Client: Which surface of the target does this minibinder cover?

Consultant: A tryptophan-rich stretch of helix and loop, with a neighboring strand and loop, on a DUF4188 domain-containing protein from Microbacterium. The structures, and every verdict on whether binding rises, falls or holds, are computed rather than measured.

Client: The target sequence is: MRSKPERLTHDYDGELVVFLIGMRINRWSRVRDWWPTFTAMPPMIRELMSDPDSGAVGYRLFGLPRTPSVLLYWTSLDKLYEYASNPDAKHRPAWGAFNRRARTANGSVGIWHETFVVERAETLYYAMPPTGLGAATALKPVTKKHASDRMHEGRTAPA

The starting binder is: MITDKEVAEMAVDVFNEFSGQKFTVKQDGDEVSINVEDPELFTDEELKKFSKAVLERYDLLQNQ

Predicted complex (target, then binder):
């Protein structure tokens, strides 16, 4: 027996940072150039997700077919930078390996990352399994007031 | 001389065989990439199997 779907939104008011990191395999035939970096990302994400104090609370995989990439939701910019600079982090060399592979591989592997400090987030989930920011933090029903406010904000810009 | 497409196809065969995901290879001109819908993180066990299989099959491709 199925219940009616609910419109949901995220329930989180704290600091929010979105970190994106990815690679591009420019020359697949150069396995030694891309394999170490490609295989290091899943354990790195698993390490972050398994540590309740890491500051990383969720992730999404994206960017295929060209740039396998990860989006990470963080609750602290400081904790993101601590992880990036921590010599004891088990998989920290994966980020450094991006630079080394690009320099030694003459462009056979591309790397990128971007950090966004989020001022405001608006989310809507309908008939979705738990996903995105809502799964990373918490979910709540969209109220009539929330739905109205979200729909009008982009249309009420100053004249 | 092995090609980017041959290696990508070999890698995708390994990924699909051991992870159960449905990767495909895409070529757009000289660029080769892979695609999968709703990707899941590879487990440590899958990565171990991939590493063994990729190295073995890569050696076979190089010796053609």
């Amino acid at each position: 027996m199925r219940s009616k779907p609910e419109r949901l939104t995220h329930d989180y008011d704290g600091e929010l940072v979105v970190f994106l990191i990815g690679m591009r395999i420019n020359r697949w035939s150069r396995v030694r150039d891309w394999w170490p970096t490609f295989t290091a990302m899943p354990p790195m994400i698993r390490e972050l997700m398994s540590d309740p104090d890491s500051g990383a609370v969720g992730y999404r995989l994206f960017g295929l077919p060209r740039t396998p990439s990860v989006l990470l939701y963080w609750t602290s910019l400081d904790k993101l930078y601590e992880y990036a600079s921590n010599p004891d982090a088990k998989h920290r060399p994966a980020w450094g390996a991006f630079n080394r592979r690009a320099r030694t591989a003459n462009g056979s592997v591309g790397i990128w990352h971007e950090t966004f400090v989020v001022e405001r987030a608006e989310t809507l989930y309908y008939a979705m399994p738990p996903t995105g920011l809502g799964a990373a933090t918490a979910l709540k029903p969209v109220t009539k007031k929330h739905a109205s406010d979200r729909m009008h904000e982009g249309r009420t810009a100053p004249a | 001389m092995i090609t980017d497409k041959e290696v990508a196809e070999m890698a995708v065969d390994v990924f699909n065989e051991f992870s159960g995901q449905k990767f495909t290879v895409k070529q757009d001109g000289d660029e080769v990439s892979i695609n999968v819908e709703d990707p899941e993180l590879f487990t440590d066990e899958e990565l171990k199997k991939f590493s063994k299989a990729v190295l073995e099959r890569y050696d076979l491709l190089q010796n053609q």

What happens with valine in place of the binder's Ala11 and asparagine in place of Asp44?

Consultant: The pair is predicted to strengthen binding and is kept, so it becomes the best design so far, the reference for each new trial. Val11 settles against target Trp34, which alanine only grazes, while Asn44 gives up a salt bridge to target Arg46. Better packing may be responsible, but neither substitution is tested alone.

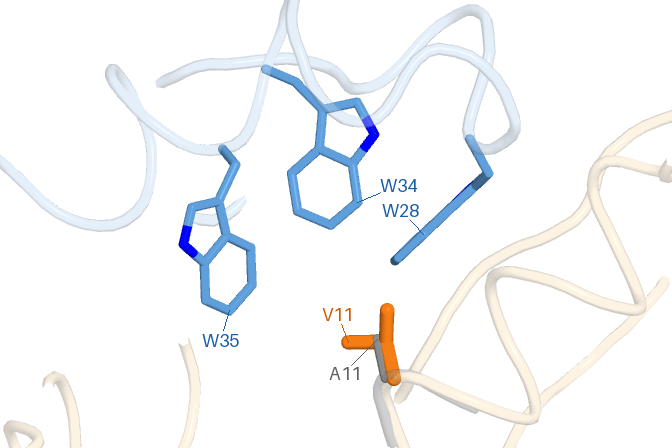
Valine (orange, new) in place of Ala11 (gray, old), with target Trp28, Trp34 and Trp35 in blue. Each close-up shows one of several predicted models, with close polar atoms joined by dashes; the description keeps to bonds found in a majority of the models.

Client: And methionine in place of Ile34?

Consultant: Predicted binding is stronger, and Met34 stays. Isoleucine rests on target Trp28 and makes a backbone hydrogen bond with Pro65; methionine moves both contacts to Leu64. Its flexibility may seat that target loop better, since binder Phe15 and Val25 now reach Pro65, although binder Glu31 loses its salt bridges.

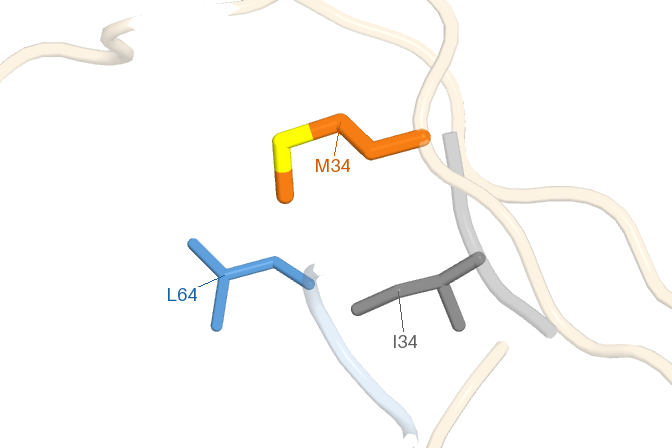
Methionine in place of Ile34 beside target Leu64, with the old binder overlaid on the new pose.

Client: What about glutamate in place of Asp30?

Consultant: It is predicted to weaken binding and is dropped. The backbone hydrogen bond to target Arg66 persists and another forms to Trp28, but binder Asp38 loses its hydrogen bonds to target Leu61, which may outweigh the gain.

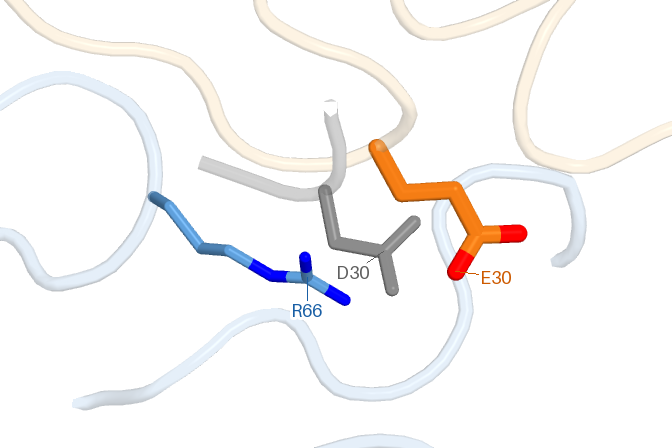
Glutamate in place of Asp30, with target Arg66.

Client: Alanine in place of Leu41?

Consultant: Predicted binding is far weaker, so leucine stays. Leu41 nestles among target Pro42, Ile45 and Tyr59. A methyl group probably cannot fill that hydrophobic hollow, and the variant has no reliable placement on the target.

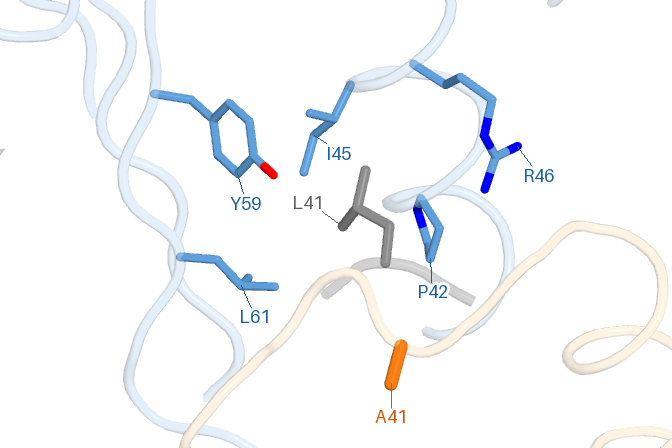
Alanine in place of Leu41, overlaid on the earlier pose near target Pro42, Ile45 and Tyr59.

Client: How does leucine in place of Thr3 fare?

Consultant: It is far inferior by the score and is discarded. Either residue only brushes target Ser29, but binder Asp4 loses a hydrogen bond to target Trp28. Threonine often caps a helix, so its role here may be structural.

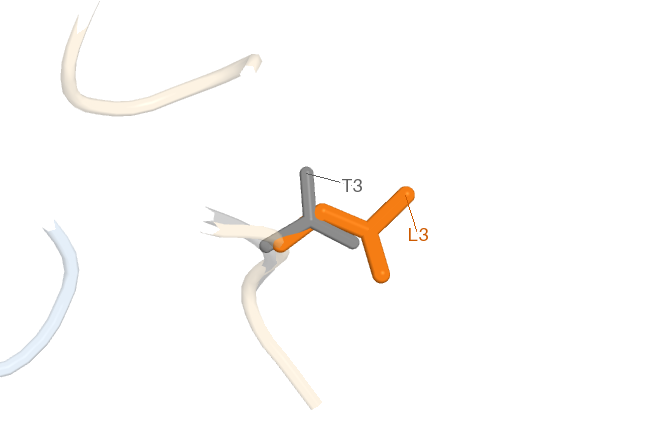
Leucine in place of Thr3, with no target residue near enough to draw.

Client: Isoleucine in place of Asp38?

Consultant: That is predicted to be strongly deleterious, and aspartate remains. Asp38 forms a salt bridge with target Arg60 and hydrogen bonds to the Leu61 backbone. Isoleucine offers neither charge nor a polar side chain, which may be why no convincing complex emerges.

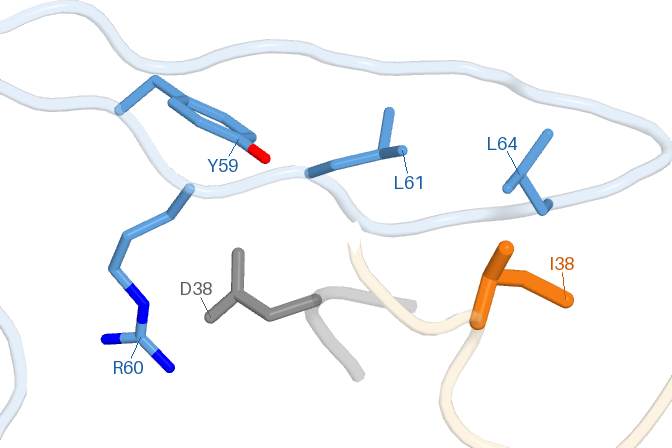
Isoleucine in place of Asp38, overlaid on the earlier pose near target Arg60 and Leu61.

Client: And glycine in place of Ser33?

Consultant: The variant is predicted to bind much more weakly and is set aside. Both residues merely skim target Leu64 and Pro65, so contacts do not explain it. Glycine may loosen the binder's strand.

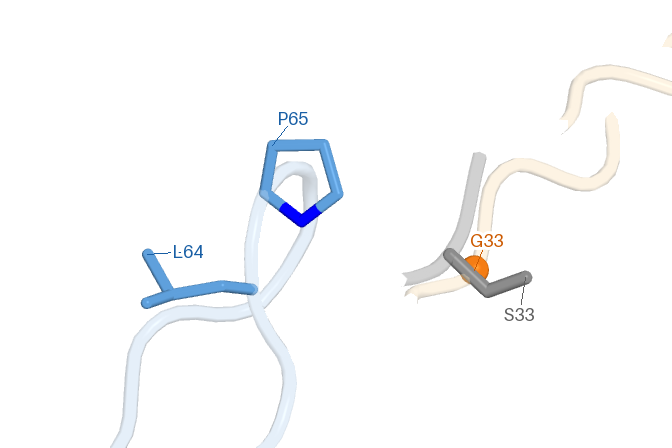
Glycine in place of Ser33, with target Leu64 and Pro65.

Client: What of aspartate in place of Glu31 with serine in place of Val32?

Consultant: Together they are predicted to weaken binding greatly, and neither is kept. Position 31 has little contact either way, whereas serine loses valine's packing against target Trp28 and Pro65. Lost hydrophobic contact is a plausible cause, though the trial cannot separate the substitutions.

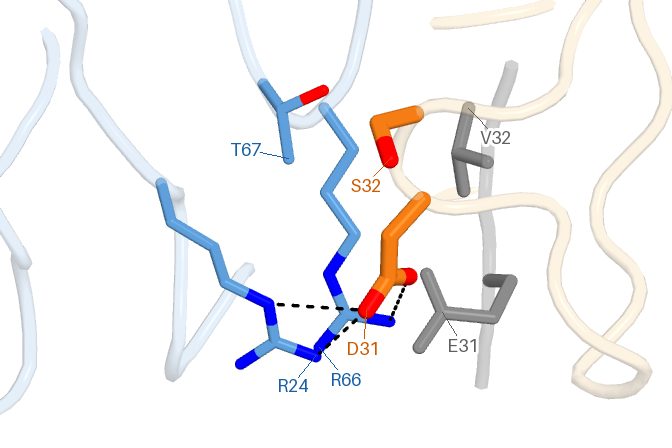
Aspartate in place of Glu31 and serine in place of Val32 near target Arg24, Arg66 and Thr67, with the old binder overlaid on the new pose.

Client: Tryptophan in place of Val11?

Consultant: Predicted binding is much weaker, so valine stays. Val11 fits against target Trp28 and Trp34, while the tryptophan variant cannot be placed with confidence. The space apparently admits alanine or valine but not a bulky ring.

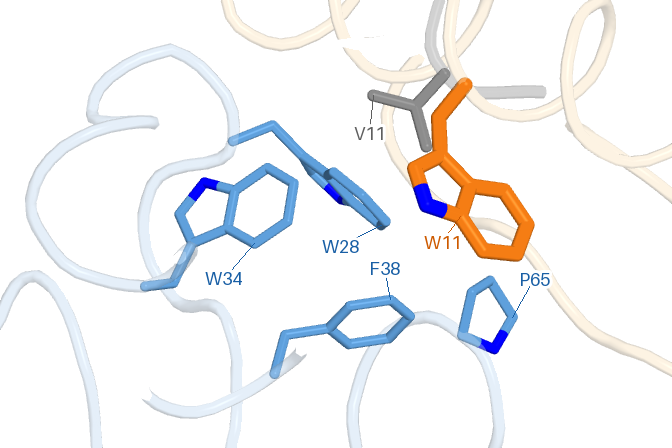
Tryptophan in place of Val11, with target Trp28, Trp34, Phe38 and Pro65.

Client: Tyrosine in place of Asp4, plus valine in place of Pro39?

Consultant: This pair is far inferior by the score and is dropped. Asp4 pairs with target Arg27 and hydrogen bonds to Trp28 and Ser29, while Pro39 lies against target Leu61 and Leu64. No dependable bound arrangement remains, and either loss could be responsible.

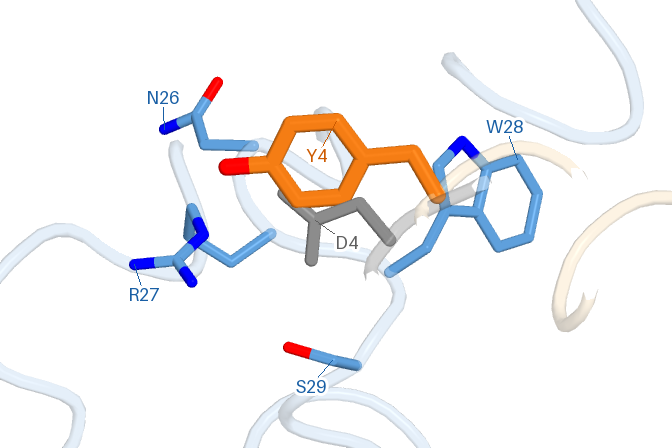
Tyrosine in place of Asp4, overlaid on the earlier pose near target Arg27, Trp28 and Ser29.

Client: Phenylalanine in place of Thr43?

Consultant: It is predicted to be highly deleterious and is not adopted. Thr43 hardly meets target Arg46, so its contacts do not explain why the variant lacks a credible binding mode.

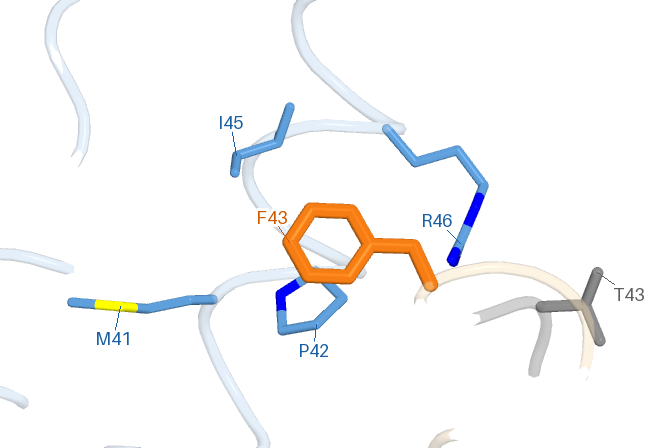
Phenylalanine in place of Thr43, overlaid on the earlier pose near target Pro42, Ile45 and Arg46.

Client: What about tyrosine in place of Leu55?

Consultant: This design is predicted to bind more tightly and becomes the best design so far. Like leucine, tyrosine lies against target Trp35, and its aromatic ring may suit the indole better. Binder Phe15 also regains Trp35 and binder Phe42 meets target Phe38, although binder Asp38 loses its hydrogen bonds to target Leu61.

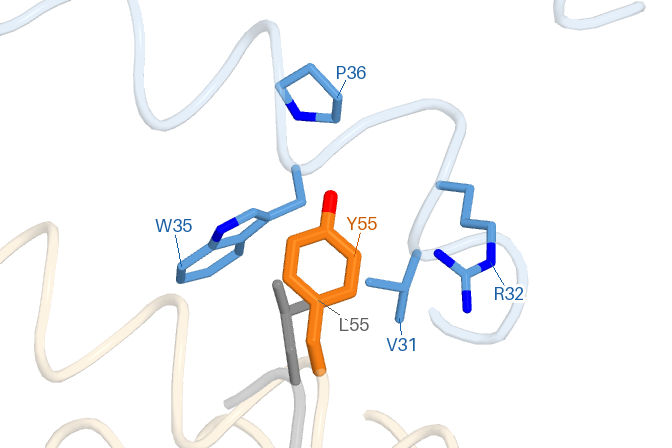
Tyrosine in place of Leu55, with target Val31, Arg32, Trp35 and Pro36.

Client: Isoleucine in place of Val54 and leucine in place of Tyr58?

Consultant: The combination is predicted to be about neutral and is not carried forward. Ile54 still contacts target Trp35. Leu58 keeps target Val31 but loses Arg32 and the hydrogen bond to Ser29. New packing by binder Phe23 against target Leu64 and Pro65 may compensate.

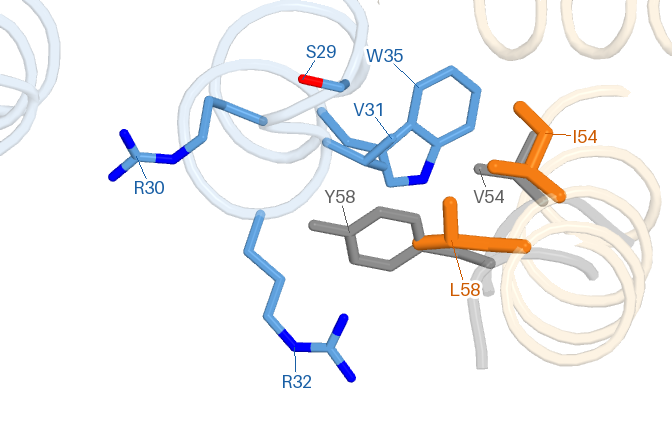
Isoleucine in place of Val54 and leucine in place of Tyr58, with target Ser29, Val31, Arg32 and Trp35.

Client: Lysine in place of Glu40 with threonine in place of Ser51?

Consultant: Predicted binding is far weaker, and both are discarded. Position 40 stays at the fringe of target Leu61, and threonine preserves serine's hydrogen bond and packing with target Trp35. Binder Asp4 loses its salt bridge to target Arg27, but the local contacts offer no explanation.

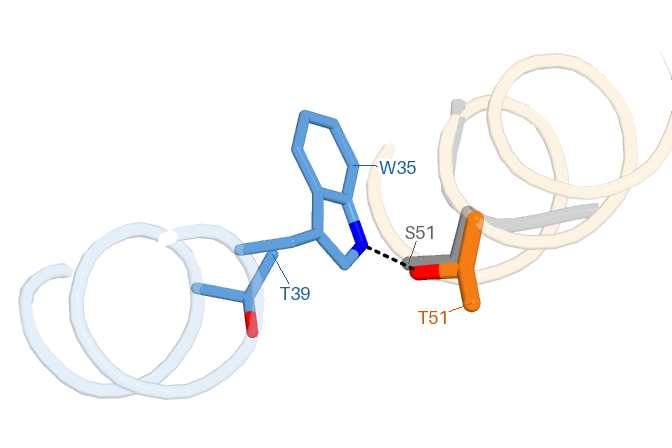
Threonine in place of Ser51, with target Trp35 and Thr39.

Client: Methionine in place of Ala8?

Consultant: It is predicted to weaken binding, so alanine stays. Both touch target Trp28, but the longer chain may displace binder Asp4, which loses its salt bridge to target Arg27 and its hydrogen bond to Trp28.

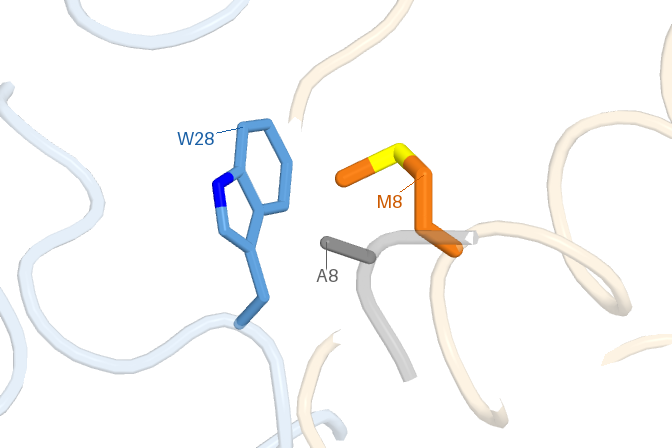
Methionine in place of Ala8, with target Trp28.

Client: And tyrosine in place of Ser51?

Consultant: That variant is predicted to bind far more weakly and is rejected. Serine sits against target Trp35 and hydrogen bonds to it. Tyrosine probably crowds the spot, and no trustworthy pose results.

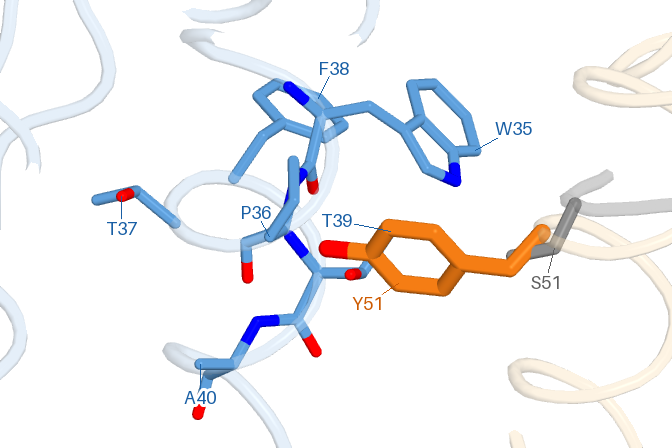
Tyrosine in place of Ser51, overlaid on the earlier pose near target Trp35, Phe38 and Thr39.

Client: Valine in place of Ser51 with tryptophan in place of Asp59?

Consultant: The pair is predicted to be severely deleterious and is not kept. The binder shifts, and Val51, lacking a hydroxyl, leaves target Trp35 for Phe38 and Thr39. Trp59 forfeits the salt bridge to target Arg32 and finds no lasting partner. Either polar loss may matter.

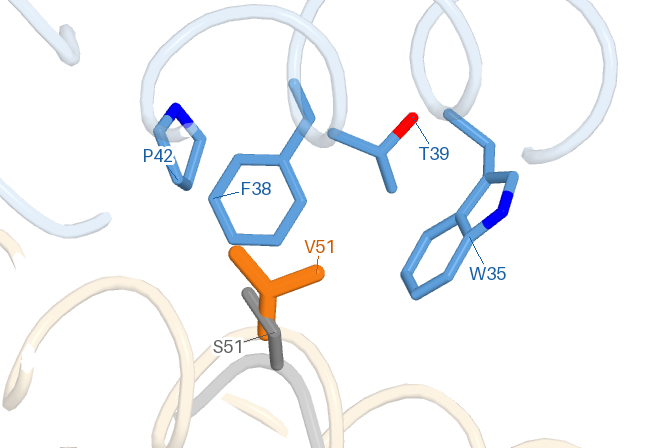
Valine in place of Ser51 near target Trp35, Phe38 and Thr39, with the old binder overlaid on the new pose.

Client: Which design is best overall?

Consultant: The one carrying Val11, Met34, Asn44 and Tyr55, whose predicted binding is far stronger than the starting design's: MITDKEVAEMVVDVFNEFSGQKFTVKQDGDEVSMNVEDPELFTNEELKKFSKAVYERYDLLQNQ

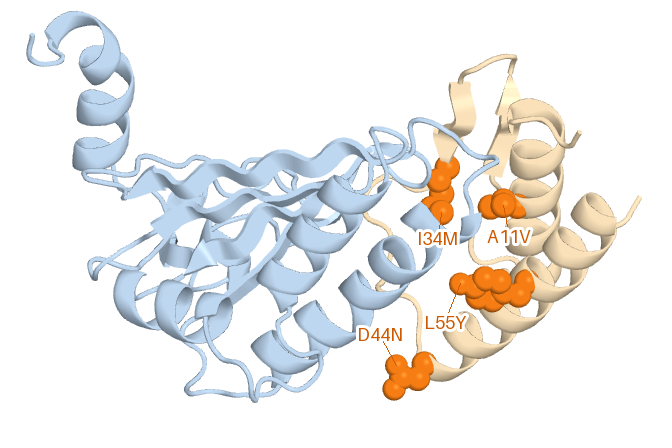
The final complex, with the target pale blue, the binder pale orange and the changed side chains as orange spheres.

Client: So what does this target want from a binder?

Consultant: The predictions favor closely fitted hydrophobic side chains: Leu41 among target Pro42, Ile45 and Tyr59; Met34 against target Leu64; compact Ala8, Val11 and Val32 around target Trp28; and aromatic Phe15 and Tyr55 at target Trp35, alongside small, hydrogen-bonding Ser51. They also favor keeping acidic Asp4, Asp38 and Asp59 opposite target Arg27, Arg60 and Arg32, though only Asp38 is tested alone. They argue against bulk at binder positions 8, 11, 43 and 51, against shrinking Leu41, and against assuming that Thr3 or Ser33 is free to change because it scarcely touches the target.